# Residue swaps in a minibinder against the deacetylase ChbG

The target is the glycoside hydrolase/deacetylase ChbG (UPF0249 family) from Gammaproteobacteria.

Target sequence: MKPSIRVIVNADDYGYFACVSRGILACHRDGLVTATGVMANGPRFDETVAWLAQAPELDLGVHLNLSLGRPLTAALAAAPGLRDGAFDGKFAALAALASGRWPLDRVAAEWRAQIERCRAAGLRLCFLNSHEHVHMWPALWRVARALGDEFGIPHLRRVRPEWQGMQGWLRNLALGLVSMRVPDAAEPRFLGLAASGRLDEAAVRRALGGLAAGGVYELMCHPGDDDATELDAPHLRTYHAWTLERQTLCAPGLRAWCAEQGIVPCGYRDLDPGRW

Starting binder sequence: DDDDDDDDDDFREIRRRTARLLDLVDELDFNDDDDDDDDDDDGGFLKGLIFLVLVLVALYKEDPEEGNKGIAKLIRDLLQILIDILEKKKKKQ

All structures and binding effects described here are computed from models, not measured, and should be read as predictions.

## R15Y + L54F

This mutant of the starting design carries two swaps. In the binder's first helix, Arg15 hydrogen-bonds through its side chain to the backbone of the target's Ser99. In the second helix, Leu54 packs against the target's Leu94, Ala95 and Trp137. Tyrosine replaces the first and phenylalanine the second.

The pair is disfavored by the calculation, and the starting design remains the best design so far. The model gives no dependable placement for either new side chain, so the contacts do not explain the result, nor do they show which swap is responsible.

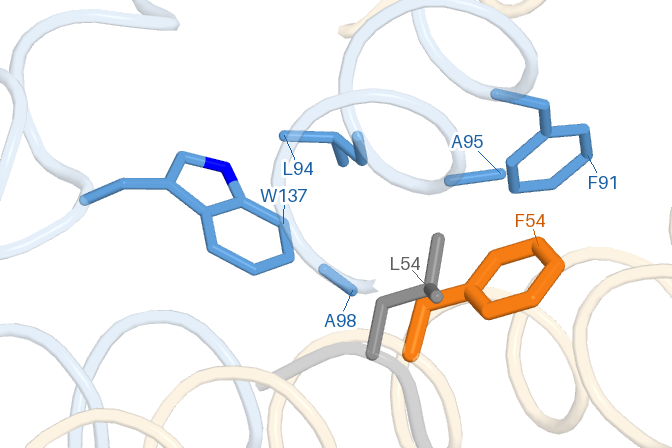
Close-up of L54F, with the old side chain in gray, the new one in orange and the target's Phe91, Leu94, Ala95, Ala98 and Trp137 in blue. Each close-up shows one of several predicted models, with close polar atoms joined by dashes; some don't hold up in repeat predictions, and the text doesn't count them.

## L49I + L59F

Both swaps fall in the binder's second helix. Leu49 makes only marginal contact with the target's Leu170, while Leu59 packs on the target's Leu177 and Arg181. Isoleucine goes in at 49 and phenylalanine at 59.

Predicted binding is weaker, and neither swap is kept. Again the modelled interface is too uncertain to read new contacts. The larger phenylalanine may fit poorly beside Leu177, but the two swaps are not separated here.

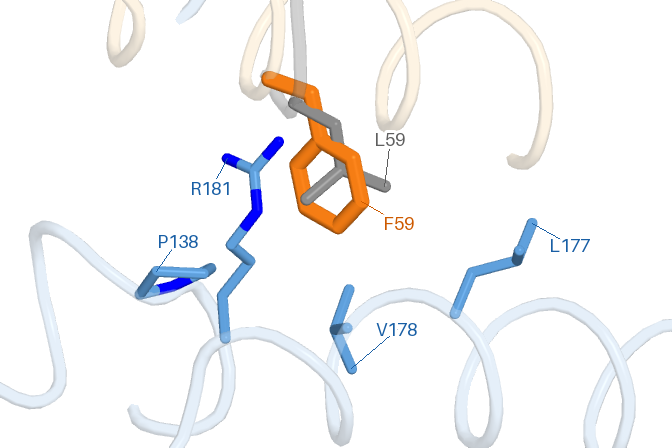
Close-up of L59F beside the target's Pro138, Leu177, Val178 and Arg181.

## T18Y + N31H

Thr18, in the binder's first helix, packs on the target's Ala95, Ala98 and Ser99. Asn31, in the loop that follows, packs on the target's Gly89. They become tyrosine and histidine.

The calculation sees essentially no difference, so the best design so far stands. The binder shifts on the target: Tyr18 keeps only Ala98, and His31 has no steady partner. The binder's Leu22 trades Ala92, Ala96 and Arg101 for Ala98 and Ser99, while its Asp26 gains a salt bridge with Arg101. These gains and losses probably offset each other.

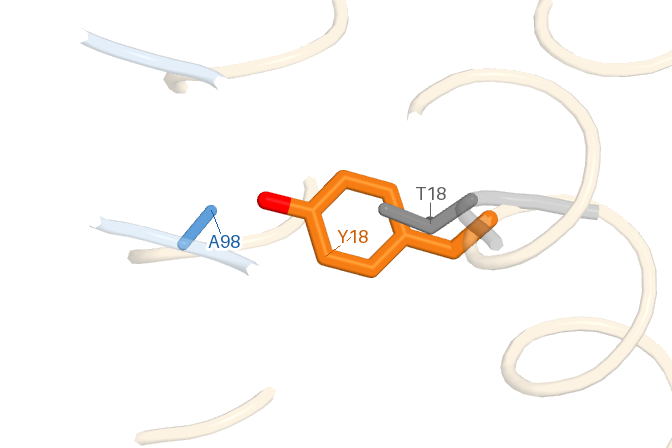
Close-up of T18Y near the target's Ala98, with the old binder laid onto the new pose.

## L54K + E62F

Leu54 returns, this time replaced by lysine; it packs on the target's Leu94, Ala95 and Trp137. Further along the same helix, Glu62 packs on the target's Pro138 and forms a salt bridge with Arg142. Phenylalanine takes its place.

The calculation disfavors this mutant by a large margin, and both swaps are dropped. No trustworthy new contacts can be listed. A likely reason is that lysine puts a charge into a greasy contact while phenylalanine removes the charge that pairs with Arg142, though the share of each is unknown.

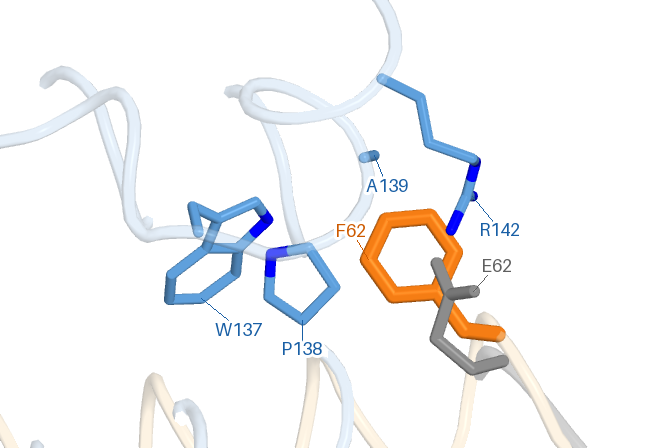
Close-up of E62F, laid onto the earlier design's pose, with the target's Trp137, Pro138, Ala139 and Arg142.

## E62D

Here Glu62 alone is changed, to aspartate, which is one carbon shorter but equally acidic. The glutamate packs on the target's Pro138 and pairs with Arg142.

Predicted binding is practically unchanged, and glutamate stays. Asp62 loses the Pro138 packing but forms salt bridges with both Arg142 and Arg181, and the binder's Leu59 adds a backbone hydrogen bond to Arg181. The retained negative charge is probably what keeps the two designs level.

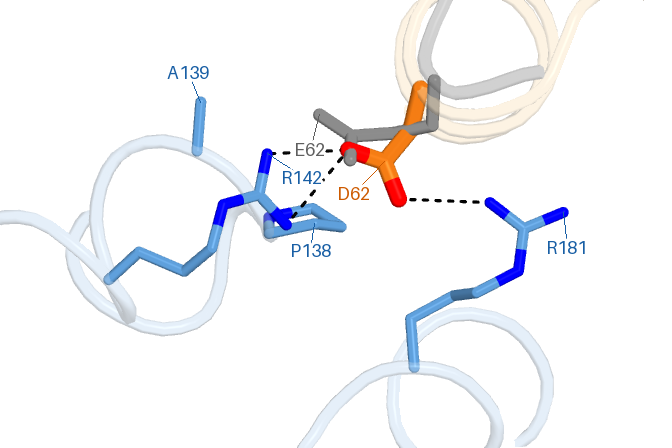
Close-up of E62D with the target's Pro138, Ala139, Arg142 and Arg181.

## L54F

This mutant tests phenylalanine at position 54 by itself. The leucine it replaces sits in the second helix against the target's Leu94, Ala95 and Trp137.

The swap is disfavored by the calculation, and Leu54 is retained. L54F is therefore enough on its own to weaken predicted binding, although the earlier pair with R15Y still says nothing definite about Arg15. With no reliable new placement, the cause is uncertain; the ring may simply be too large for the leucine's space.

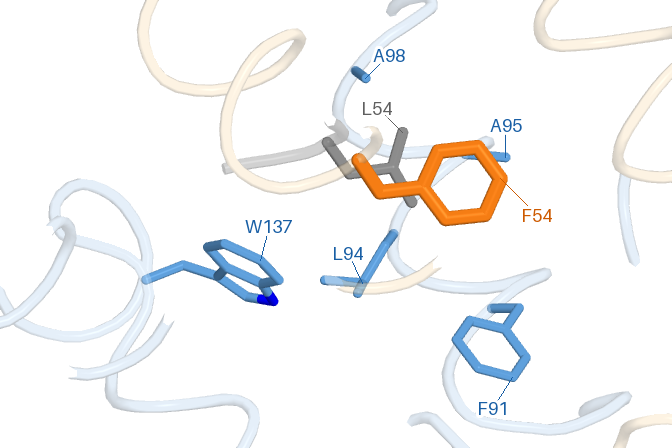
Close-up of L54F among the target's Phe91, Leu94, Ala95, Ala98 and Trp137.

## G48V

Gly48 lies in the binder's second helix and only grazes the target's Leu170. Valine gives this position a branched side chain where there was none.

Predicted binding is much weaker, a large effect for a residue with so little contact. Glycine stays in the best design so far. The old contacts do not explain the drop, and the new ones cannot be read with confidence. One possibility is that there is no room for added bulk here.

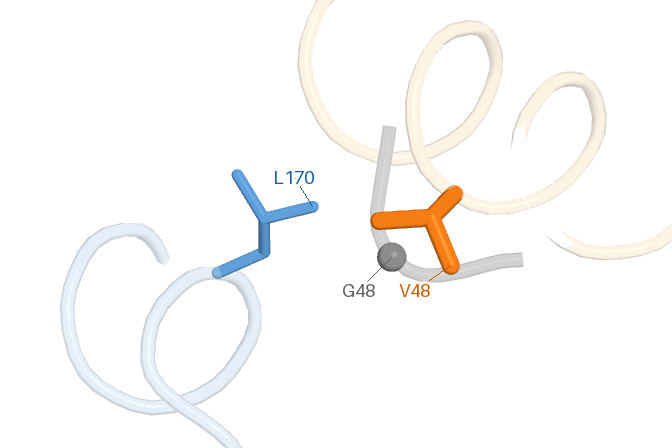
Close-up of G48V next to the target's Leu170.

## D32Y + K47I + L56I

Asp32, in the loop between the first two helices, has no steady target contact in this design. In the second helix, Lys47 packs on the target's Phe91, and Leu56 makes slight contact with Leu177. The replacements are tyrosine, isoleucine and isoleucine.

The calculation rates this mutant below the best design so far, which is left as it was. New contacts are not resolved, and nothing separates the three swaps, so the result cannot be assigned to any of them.

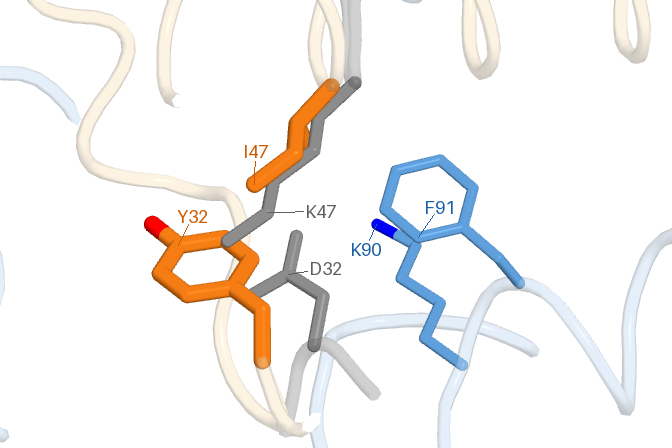
Close-up of D32Y and K47I near the target's Lys90 and Phe91.

## L22H

Leu22, in the binder's first helix, packs on the target's Gly81, Ala92, Ala95, Ala96 and Arg101. Histidine takes its place as the only swap.

It is strongly favored by the calculation and becomes part of the best design so far. His22 still packs on Ala95, Ala96 and Arg101, and it adds a hydrogen bond to Arg101. The binder's Val25 gains Phe91, while Thr18 loses Ala95 and Lys61 loses its contacts with Leu97 and Ala98. The likely benefit is polarity: histidine can satisfy the arginine in a way leucine cannot, while still packing on the alanines.

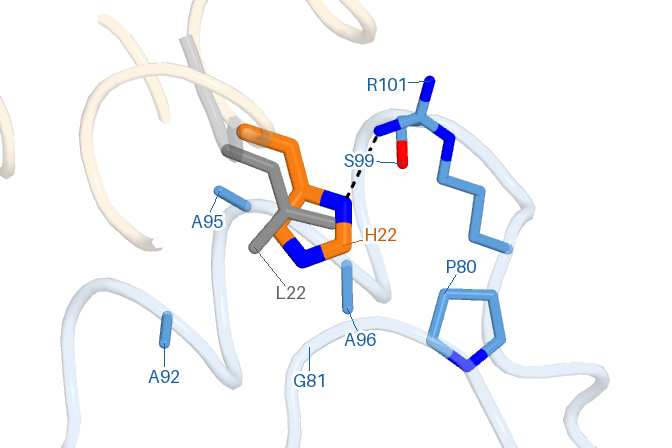
Close-up of L22H with the target's Pro80, Gly81, Ala92, Ala95, Ala96, Ser99 and Arg101.

## D26Q + P64G

This mutant builds on His22. Asp26, near the end of the first helix, makes a backbone hydrogen bond to the target's Arg83, but its negative charge lies close to the target's Asp88. Pro64 is in a loop and touches nothing on the target. Glutamine and glycine replace them.

Predicted binding is stronger, and both swaps are carried forward. Gln26 keeps the backbone bond to Arg83, while its side chain hydrogen-bonds to Asp88 and to the backbone of Gly81 and packs on Gly81 and Ala92. Gly64 makes no contact, but the neighboring binder residue Asp63 now pairs with Arg181. Removing the repulsion from Asp88 plausibly helps, though the two swaps are not tested apart.

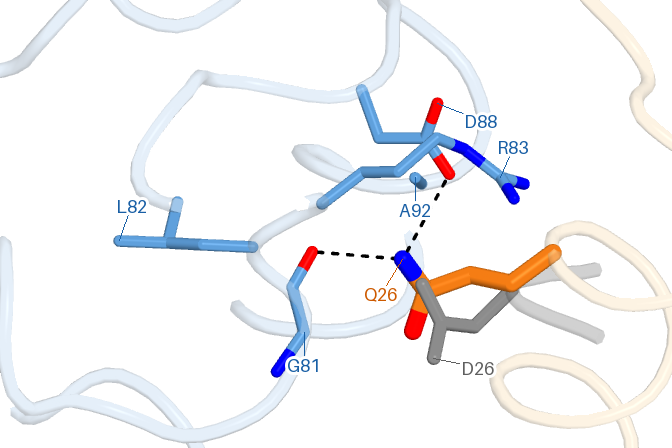
Close-up of D26Q with the target's Gly81, Leu82, Arg83, Asp88 and Ala92.

## A19Q + F45Y + L59I

Ala19, in the first helix, hydrogen-bonds through its backbone to the target's Arg101. In the second helix, Phe45 packs on Trp169 and Leu170, and Leu59 on Leu177 and Arg181. They change to glutamine, tyrosine and isoleucine.

The calculation places this mutant level with the best design so far, which does not change. Gln19 keeps the backbone bond, packs on Ser99 and Arg101, and hydrogen-bonds to the backbone of Ser99. Tyr45 gives up Trp169, and Ile59 holds both of leucine's partners. The swaps are mostly conservative, which may be why so little changes.

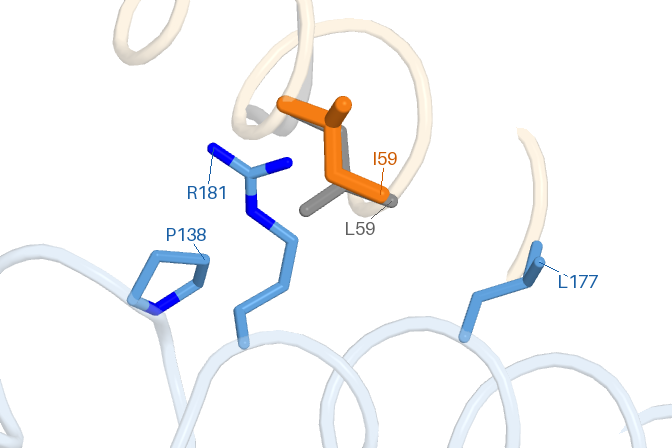
Close-up of L59I beside the target's Pro138, Leu177 and Arg181.

## E62D, with His22, Gln26 and Gly64 in place

The glutamate-to-aspartate swap is repeated in the improved design. Glu62 again packs on the target's Pro138 and pairs with Arg142.

Once more the outcome is close to neutral, and Glu62 is kept. Asp62 pairs with both Arg142 and Arg181 without the Pro138 packing, and the binder's Asn31 picks up a hydrogen bond to Asp88. Either acid seems able to serve the arginines here.

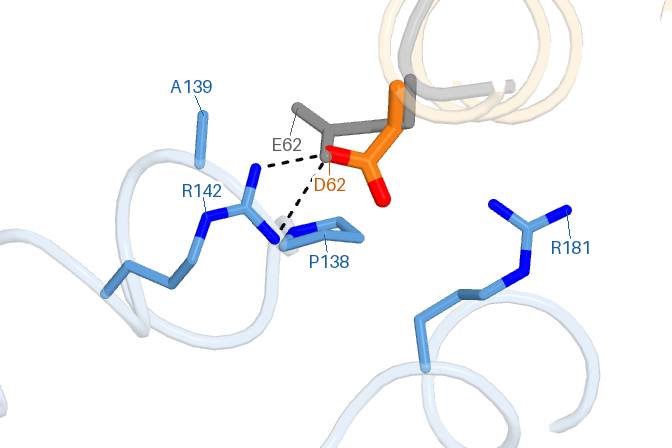
Close-up of E62D in the improved design, with the target's Pro138, Ala139, Arg142 and Arg181.

## Q26K + D32H + L59V

Gln26 holds the target's Gly81, Arg83, Asp88 and Ala92. Asp32 now hydrogen-bonds to the backbone of the target's Lys90, although it lies near the like-charged Glu132. Leu59 packs on Leu177 and Arg181. Lysine, histidine and valine are the replacements.

Predicted binding is weaker, so all three are left out. Lys26 bonds to the backbone of Leu82 but loses the hydrogen bond to Asp88; His32 scarcely meets Asp88; Val59 keeps only Arg181. Lost polar contacts at 26 and 32 may account for the drop, but the swaps cannot be ranked against one another.

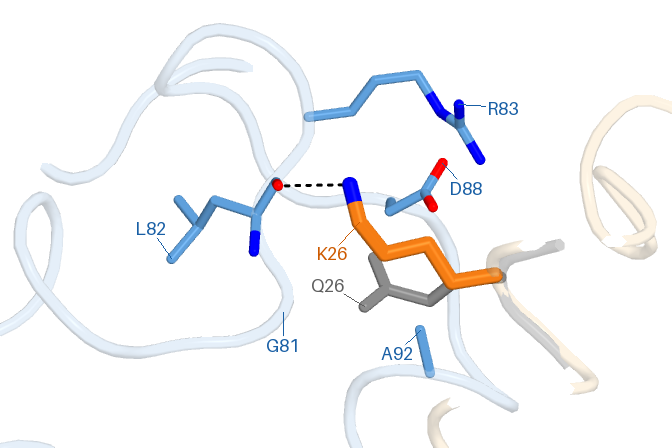
Close-up of Q26K with the target's Gly81, Leu82, Arg83, Asp88 and Ala92.

## Q26V + D38E + E62Y

Valine is placed at 26, where glutamine bonds to the target's Asp88 and to the Gly81 backbone. Asp38, a loop residue without target contact, becomes glutamate. Glu62, packed on Pro138 and paired with Arg142, becomes tyrosine.

No real change in binding is predicted, and the best design so far is retained. Val26 keeps the packing on Gly81 and the backbone bond to Arg83 but loses the side-chain hydrogen bonds. Tyr62 gives up the salt bridge and packs on Trp137 and Ala139, while the binder's Phe30 regains Phe91. New nonpolar and aromatic packing may make up for the lost polar contacts.

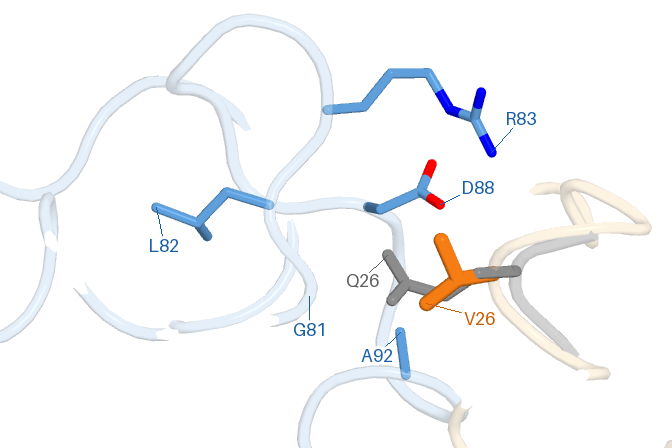
Close-up of Q26V with the target's Gly81, Leu82, Arg83, Asp88 and Ala92.

## N31G + D39L + V55S

Two of these swaps are in the loop between the first two helices. Asn31 lightly touches the target's Asp88 and Phe91, and Asp39 touches nothing. Val55, in the second helix, packs on Trp137, Ala174 and Val178. Glycine, leucine and serine replace them.

This mutant is favored by the calculation, and its three swaps join the best design so far. Gly31 forms a backbone-to-backbone hydrogen bond with Lys90, Leu39 packs on Met166, and Ser55 exchanges its packing for a hydrogen bond to Trp137. The binder's Phe51 also reaches Lys90 and Leu175. The new contacts plausibly outweigh the lost valine packing, but no single swap can claim the gain.

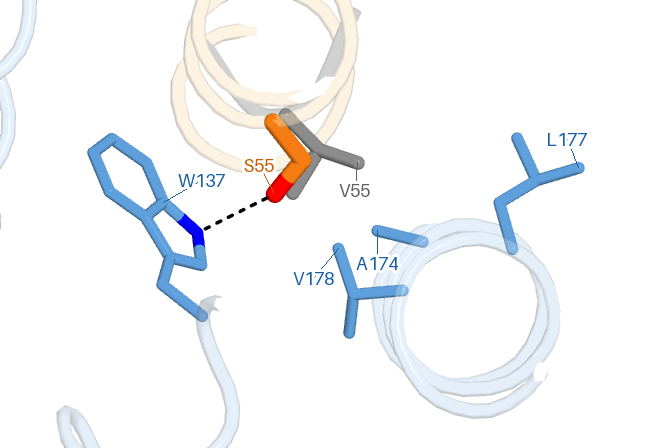
Close-up of V55S with the target's Trp137, Ala174, Leu177 and Val178.

## E62D, with Gly31, Leu39 and Ser55 added

Position 62 is changed to aspartate in the newest design. The glutamate still packs on the target's Pro138 and pairs with Arg142.

The calculation again finds little to choose between the two acids, and Glu62 remains. Asp62 keeps the Arg142 salt bridge but not the packing on Pro138, while the binder's His22 gains packing on Arg101. The conserved charge is the simplest explanation.

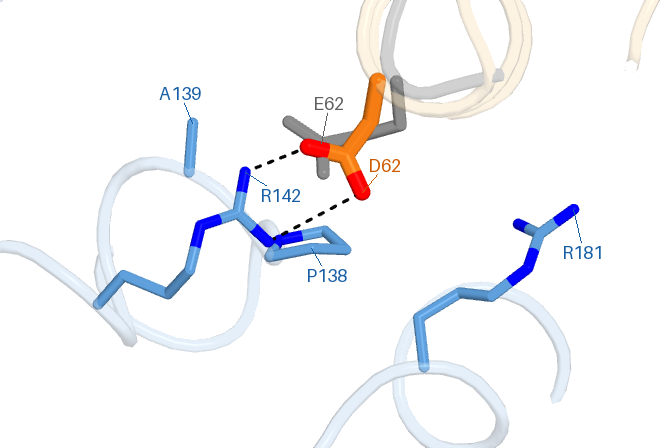
Close-up of E62D in the newest design, with the target's Pro138, Ala139, Arg142 and Arg181.

## L59V + E62D

Leu59 now packs on the target's Pro138, Leu177, Val178 and Arg181, and Glu62 on Pro138 with its salt bridge to Arg142. Valine and aspartate replace them together.

Predicted binding holds steady, and neither swap is adopted. Val59 loses only Pro138, and Asp62 keeps both of the glutamate's partners. In the loop, the binder's Asp37 packs on Gln167 and Asp38 hydrogen-bonds to the backbone of Leu170. Both swaps preserve the character of the original side chain, which fits the small effect.

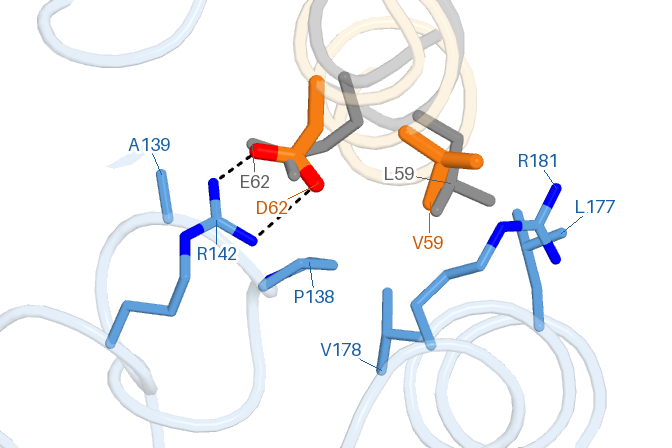
Close-up of L59V and E62D with the target's Pro138, Ala139, Arg142, Leu177, Val178 and Arg181.

## The best design overall

The best design overall is the one that combines L22H, D26Q, N31G, D39L, V55S and P64G. Its predicted binding is far stronger than that of the starting design.

Final binder sequence: DDDDDDDDDDFREIRRRTARLHDLVQELDFGDDDDDDDLDDDGGFLKGLIFLVLSLVALYKEDGEEGNKGIAKLIRDLLQILIDILEKKKKKQ

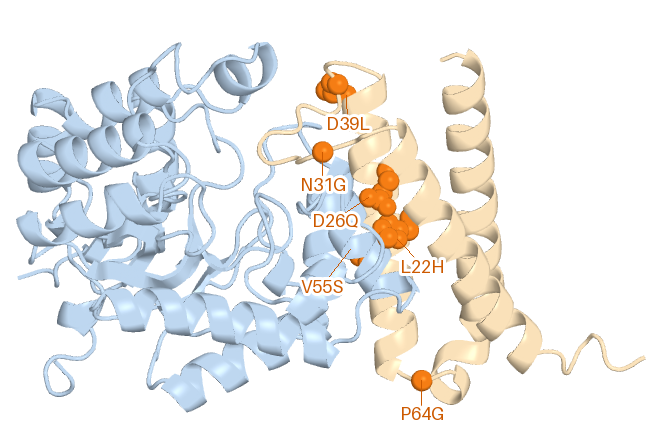
The whole final complex, with the target in pale blue, the binder in pale orange and the side chains that differ from the start as orange spheres.

## What this target wants from a binder

The predictions favor a first helix that meets the target's Arg101 with polar or acidic groups. Histidine at 22 has the clearest support, since it was changed alone; Asp23 adds a salt bridge to the same arginine. At 26, glutamine suits the surroundings of Gly81, Arg83 and Asp88. Valine appears tolerable there, while lysine is doubtful, having been tried only alongside other swaps.

The second helix needs a mostly nonpolar face. Phe51, Leu52 and Leu54 cover the target's Leu94, Ala95, Leu173 and Ala174, while Ile50 packs on Phe91. Leucine is the safest choice at 54: phenylalanine is disfavored by itself, and lysine appears only in a strongly disfavored pair. Position 59 seems to accept leucine, isoleucine or valine, with phenylalanine suspect. Serine at 55 can work through Trp137, though its own contribution is unproven.

An acid at 62 suits Arg142, and glutamate and aspartate are nearly interchangeable in the predictions. Tyrosine may also be tolerated, so the salt bridge is useful rather than clearly essential.

In the loop, Gly31 and Leu39 belong to a favored combination, but their separate value is unknown. Three things are best avoided: a side chain at Gly48, oversized groups at Leu54, and, more tentatively, negative charge facing Asp88.